Client: An arginine on one of the target's helices meets both acidic side chains and backbone from my minibinder. The target is an AraC-family transcriptional regulator from Eubacteriales, possibly one domain of it.

Target: MERIFSVLTERDISLPIFVTGVGYEHYQDHVTRKEGFPNYHLAFCEQGVGKLIICNREYLIEQKTAFFFYPNVPHEYYPVAEPWSLRWIIFSGSSVHTLLNAAGIGRFEVYMLNSPEEVTFCCNKLHKILLEKKSTSMLEASGVLYNFLANINKLIEEVNSEGDTQLIKKLNSIIGFIKNNFKKDITLEELATHAGISSSYLCRIFKKEYGISPFTYILRCRVNAAKEELINFPDKSIKAISLDTGFNSCSYFGSVFKEYEGYSPNRFRELYFMPQ

Starting binder: GELTEKQKKNLELLAKSFKAIGEELEEIKKKGKEVIKKIKEVIEQAKKDGKKNAKENRQKLAQLDSDMMIVYNKYQFFAALGRLQLKRLKKVLS

Structure prediction before any mutation:
Amino acid sequence: MERIFSVLTERDISLPIFVTGVGYEHYQDHVTRKEGFPNYHLAFCEQGVGKLIICNREYLIEQKTAFFFYPNVPHEYYPVAEPWSLRWIIFSGSSVHTLLNAAGIGRFEVYMLNSPEEVTFCCNKLHKILLEKKSTSMLEASGVLYNFLANINKLIEEVNSEGDTQLIKKLNSIIGFIKNNFKKDITLEELATHAGISSSYLCRIFKKEYGISPFTYILRCRVNAAKEELINFPDKSIKAISLDTGFNSCSYFGSVFKEYEGYSPNRFRELYFMPQ
Amino acid sequence: GELTEKQKKNLELLAKSFKAIGEELEEIKKKGKEVIKKIKEVIEQAKKDGKKNAKENRQKLAQLDSDMMIVYNKYQFFAALGRLQLKRLKKVLS
Repeated sequence: MERIFSVLTERDISLPIFVTGVGYEHYQDHVTRKEGFPNYHLAFCEQGVGKLIICNREYLIEQKTAFFFYPNVPHEYYPVAEPWSLRWIIFSGSSVHTLLNAAGIGRFEVYMLNSPEEVTFCCNKLHKILLEKKSTSMLEASGVLYNFLANINKLIEEVNSEGDTQLIKKLNSIIGFIKNNFKKDITLEELATHAGISSSYLCRIFKKEYGISPFTYILRCRVNAAKEELINFPDKSIKAISLDTGFNSCSYFGSVFKEYEGYSPNRFRELYFMPQ
Repeated sequence: GELTEKQKKNLELLAKSFKAIGEELEEIKKKGKEVIKKIKEVIEQAKKDGKKNAKENRQKLAQLDSDMMIVYNKYQFFAALGRLQLKRLKKVLS
């Protein structure tokens, strides 16, 4: 499979989720990205062994292992036992982080897969669709990707023990609480009390299940709400938006927003201005 | 007739948007030129090295390929964004 990149139209970048490329590297070369990559990136190891260095952590990437990262997350990966073969999908879209939050996927993940053929199937299907270059190809690819990401947890070892079921119920309660209250101050203690567990245990189980901390989840909800306000209310000050979406300081809002979106709130509004 | 105040404001904000997009495209152009310059340097080094440092030179090219992927990806996005904003501009004037 040769790598293929989407040819993006103005309609394509308006899609909530869109594929920017898909490929296969039989001999994956050493890559260092000190400023990260501008798209979401999912990669799956079919053969050999490599190493991923990300967020000061080191992971062996061997057969049946997948890794994922958000845009702009610095990383490095290289072969250890060749051929180190990777299949990969890169994608973007204004609503990707909403889907990933719902699926509990963090800023980066390393997965051991139970059903690796599903990743291969997804990559092959996307590659075929993008090669056809029909007027519908980008929409079709978006649908395939959406379904794959929505079901990604089924590809990882299933967590069906009785204890895990109770854990999942507590986490869903916490998610519901966050979604209803993220614009207000939420303390870790409030979340823990709501779920009937300790703060340290909450952080551990939340990160284990969703790949991110509860605080990170809150920040993503706030950033997502701020993106909508930046577009829908072009005259509303950045300070007002930061306060209305739950941030305690405009400076901190700017830093967090830029970390997640790659641009300051003001720059984002300028680039994506939508006439009312 | 005359443009409404809403239309005038939308035009001003779209002009700022096109300026911002132009700045992004200029930065992408600079990055692309930097990558091409480094590729030329590796070509000249490879001519001097022959097969002596082939693995090191190939690794340098692999990194530059990754850098060019970033340049290409950003260019595709901002070109499409410019076209989207042009479509929006036409709608404001209709």

Consultant: The structures and binding effects here are all predictions, so experiments might disagree.

Client: The first trial changes the binder's Q to L at position 63. The glutamine hydrogen-bonds to the backbone of target T32.

Consultant: That is predicted to diminish binding, so the starting design remains the template, our best so far. Leucine touches target H30 and V31, which probably cannot repay the lost hydrogen bond.

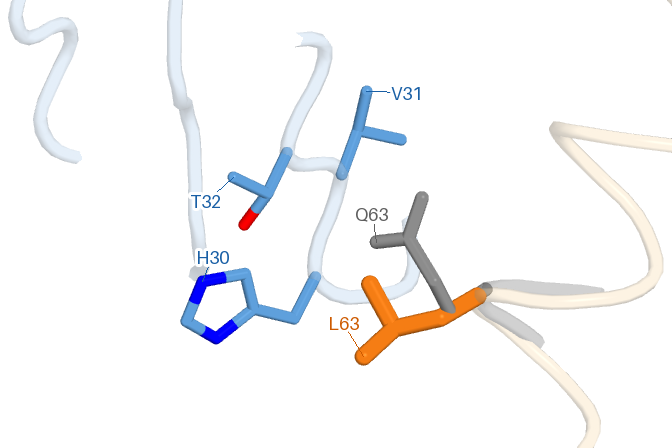
Q to L at position 63 beside target H30, V31 and T32, with the old side chain gray, the new orange and the target blue. Dashes in these pictures mark polar contacts in a single prediction; some don't hold up in repeat predictions, and the text doesn't count them.

Client: What about S to E at position 66? Serine touches target V31 and hydrogen-bonds to R33.

Consultant: Predicted binding diminishes. Glutamate forms salt bridges with target R3 and R33 but leaves V31, suggesting that a small residue's fit matters more here than added charge.

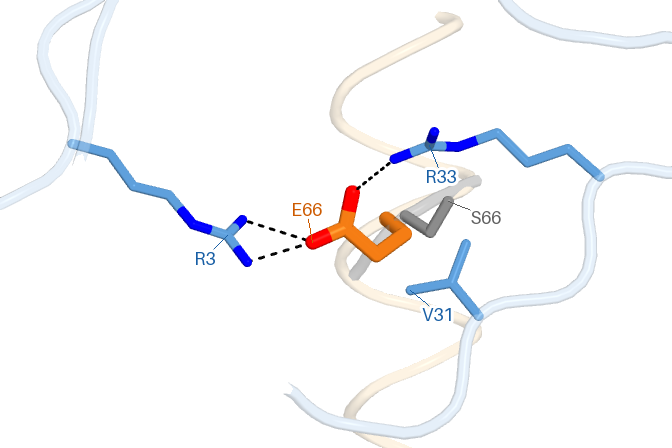
S to E at position 66, with target R3, V31 and R33.

Client: And L to G at position 13 with N to Q at position 73? Leucine rests against target F273; asparagine touches target P38 and hydrogen-bonds to N39.

Consultant: The pair is predicted to boost binding, and both join the template. Glycine only grazes F273, while glutamine keeps the N39 bond, adds one to target T20 and reaches I90. Its extra length may help, but neither mutation is tested alone.

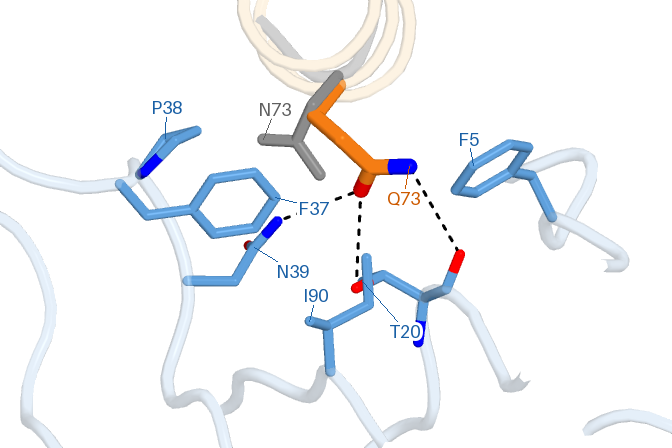
N to Q at position 73, with target T20, P38, N39 and I90.

Client: Next come Q to S at position 63 and Y to H at position 72. Glutamine bonds to target T32's backbone, and tyrosine lies against target F5.

Consultant: Together they diminish predicted binding. Histidine still meets F5, but serine has no lasting contact. Losing the T32 bond is a plausible cause, as with leucine, though histidine may contribute.

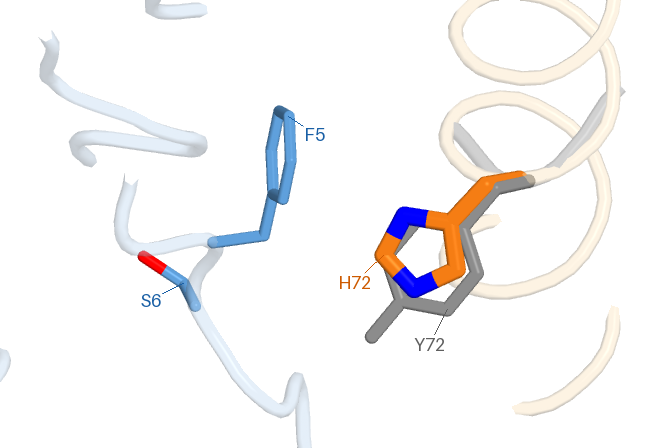
Y to H at position 72, near target F5 and S6.

Client: How about Q to R at position 76 with F to P at position 77? Glutamine bonds to target S6's backbone and touches L8; phenylalanine nestles against target I13 and Y272.

Consultant: Binding is predicted to diminish sharply. Arginine keeps glutamine's contacts and bonds to target T20's backbone, while binder Q73 loses its bonds to T20 and N39. Proline trades I13 and Y272 for L8 and may distort the binder's second helix. Either mutation could be responsible.

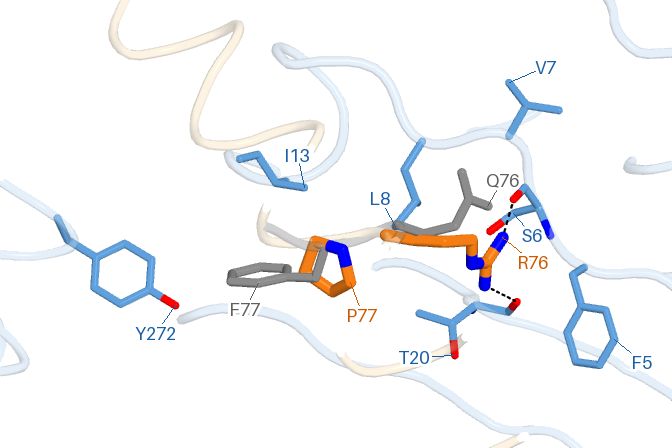
Q to R at position 76 and F to P at position 77, with target S6, L8, I13, T20 and Y272.

Client: Then R to F at position 83? Arginine makes a salt bridge with target E10.

Consultant: Predicted binding holds level, so the template stays. Phenylalanine still lies against E10, suggesting that this charge pair is dispensable.

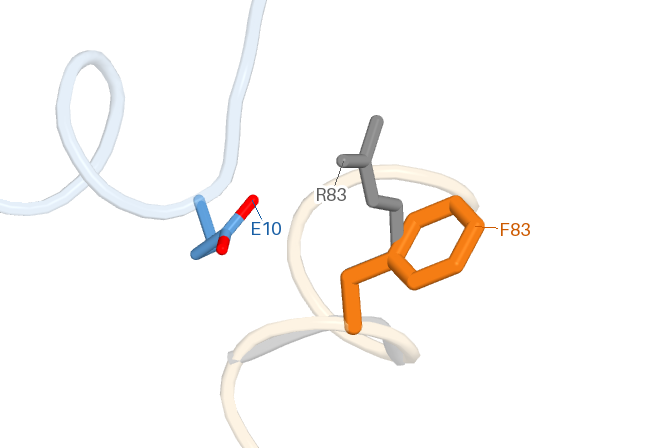
R to F at position 83, beside target E10.

Client: What of K to I at position 29, where lysine has no stable contact with the target?

Consultant: Essentially no change is predicted. Isoleucine also stays clear of the target, which probably explains it.

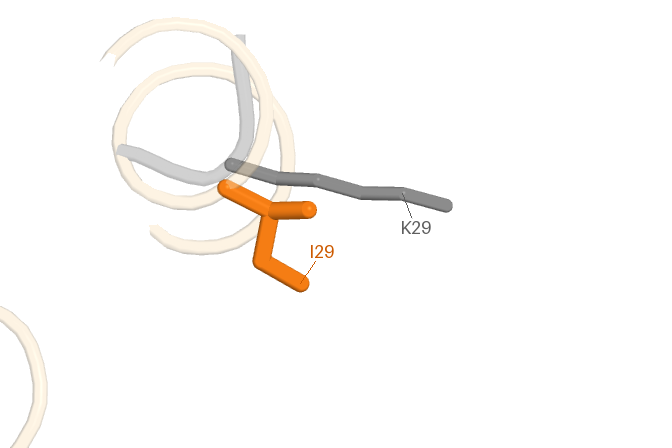
K to I at position 29, with no target residue close enough to show.

Client: And F to D at position 78? The ring leans on target L271.

Consultant: This mutation is expected to diminish binding. Aspartate finds no steady partner, and binder Q73 loses its bond to target T20. A short, charged side chain probably suits that nonpolar surface poorly.

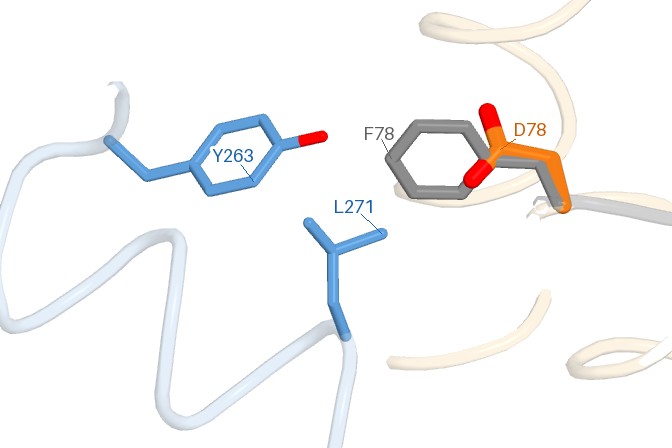
F to D at position 78, with target Y263 and L271.

Client: The next trial is L to Q at position 86. Leucine makes no sustained contact with the target.

Consultant: It boosts predicted binding and enters the template. Glutamine makes no sustained contact either. Elsewhere, binder R58 meets target D29, and binder Y72 bonds to target S6's backbone, but contacts at position 86 don't explain the gain.

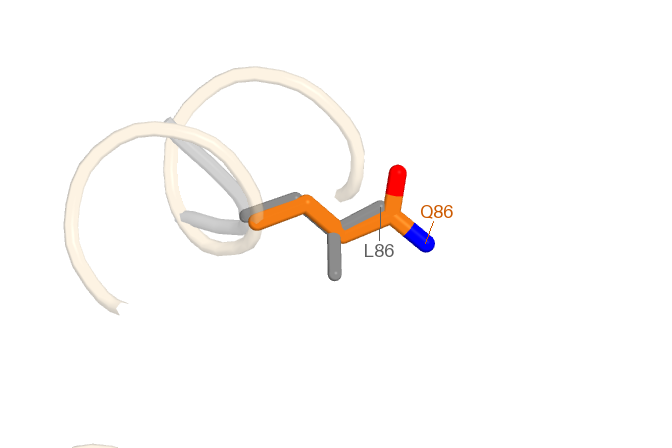
L to Q at position 86, with no target residue near enough to draw.

Client: What about E to Q at position 24? Glutamate hydrogen-bonds to target Y263 and pairs with R267, the arginine I mentioned.

Consultant: Binding is predicted to stay about the same. Glutamine gives up both interactions but rests against target Y263 and L271, which may compensate.

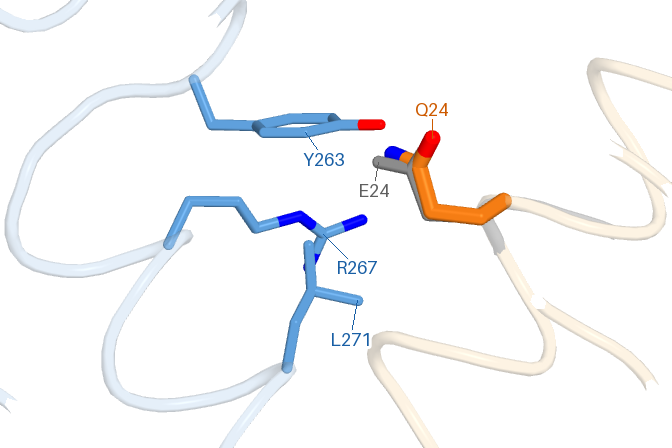
E to Q at position 24, among target Y263, R267 and L271.

Client: Consider S to A at position 17 with R to G at position 83. Serine bonds to the target backbone at E270 and L271; arginine bonds to it at L8 and pairs with E10.

Consultant: The prediction is about even. Both replacements merely brush the target, while binder Q59 and Q85 gain bonds to the target backbone at H30 and L271, respectively, perhaps offsetting the losses.

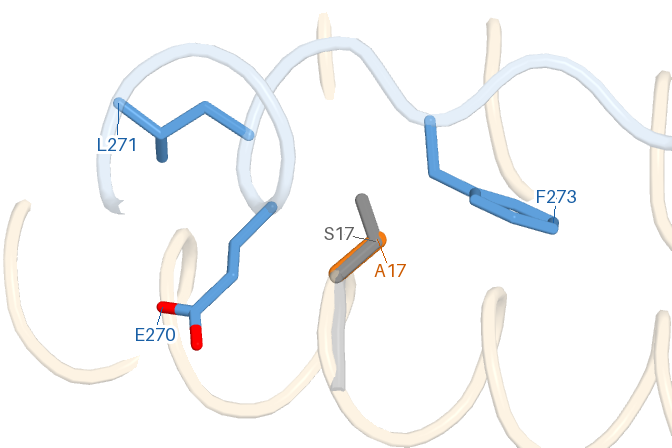
S to A at position 17, with target E270, L271 and F273.

Client: And E to D at position 24 with F to I at position 77? Glutamate engages target Y263 and R267, and phenylalanine target I13 and Y272.

Consultant: Modelled binding is much the same. Aspartate keeps the R267 salt bridge, and isoleucine settles against target L8 and F18. Position 77 apparently tolerates another hydrophobic side chain, at least in this pairing.

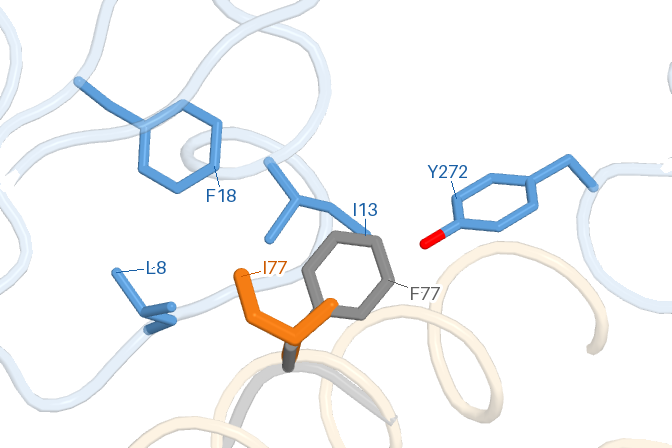
F to I at position 77, with target L8, I13, F18 and Y272.

Client: What happens with E to R at position 23? Glutamate forms a salt bridge with target R267.

Consultant: Predicted binding is roughly unchanged, although two positive charges now sit close together. Solvent may screen them, but the contacts alone don't explain this tolerance.

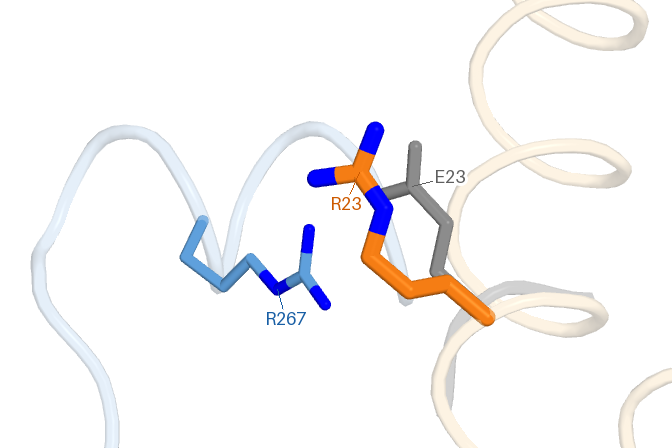
E to R at position 23, beside target R267.

Client: How about R to Q at position 58 with K to L at position 74? Arginine forms salt bridges with target D29 and E82; lysine touches target P38.

Consultant: Diminished binding is the prediction. Leucine keeps the P38 contact, while glutamine offers only a hydrogen bond to D29. Binder K9 and N10 also lose contacts. The missing salt bridges may matter, but the mutations' effects cannot be separated.

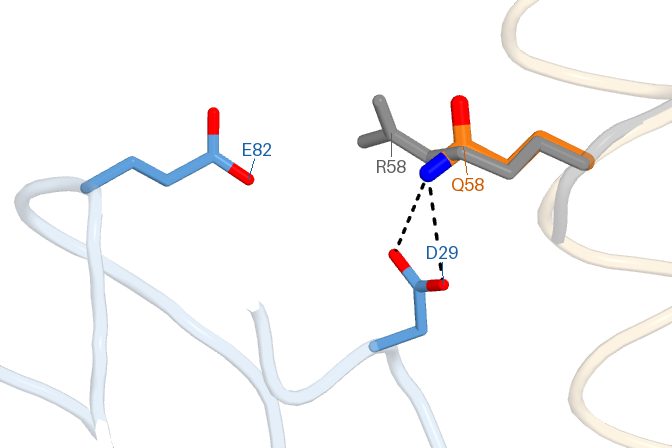
R to Q at position 58, with target D29 and E82.

Client: Which design comes out best overall?

Consultant: The template carrying L to G at position 13, N to Q at position 73 and L to Q at position 86. Together these are predicted to boost binding greatly over the start.

Final binder: GELTEKQKKNLEGLAKSFKAIGEELEEIKKKGKEVIKKIKEVIEQAKKDGKKNAKENRQKLAQLDSDMMIVYQKYQFFAALGRLQQKRLKKVLS

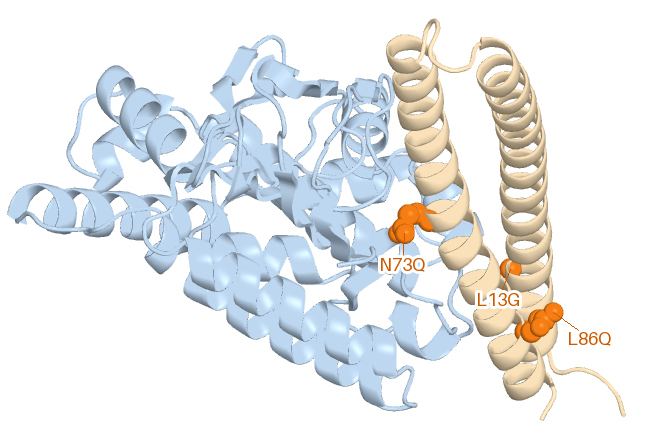
The final complex, with the target pale blue, the binder pale orange and side chains that differ from the start as orange spheres.

Client: So what does this target want from a binder?

Consultant: The predictions favor a hydrophobic face on the binder's second helix: F78 against target L271, and a sizeable nonpolar residue at 77. Binder M69, I70, A80, L81 and L84 extend that face, though no trial probes them.

Around it, they favor polar side chains of suitable reach: binder Q63 for target T32's backbone and a small S66 beside target V31 and R33. Paired mutations suggest, less firmly, binder Q73 for target T20 and N39, and binder R58 for target D29 and E82. Off the interface, glutamine is preferred to leucine at 86.

Charges at binder positions 23, 24 and 83 look negotiable despite their salt bridges. The predictions argue against acids at 66 or 78, giving up the hydrogen bond at 63, and probably proline within the second helix.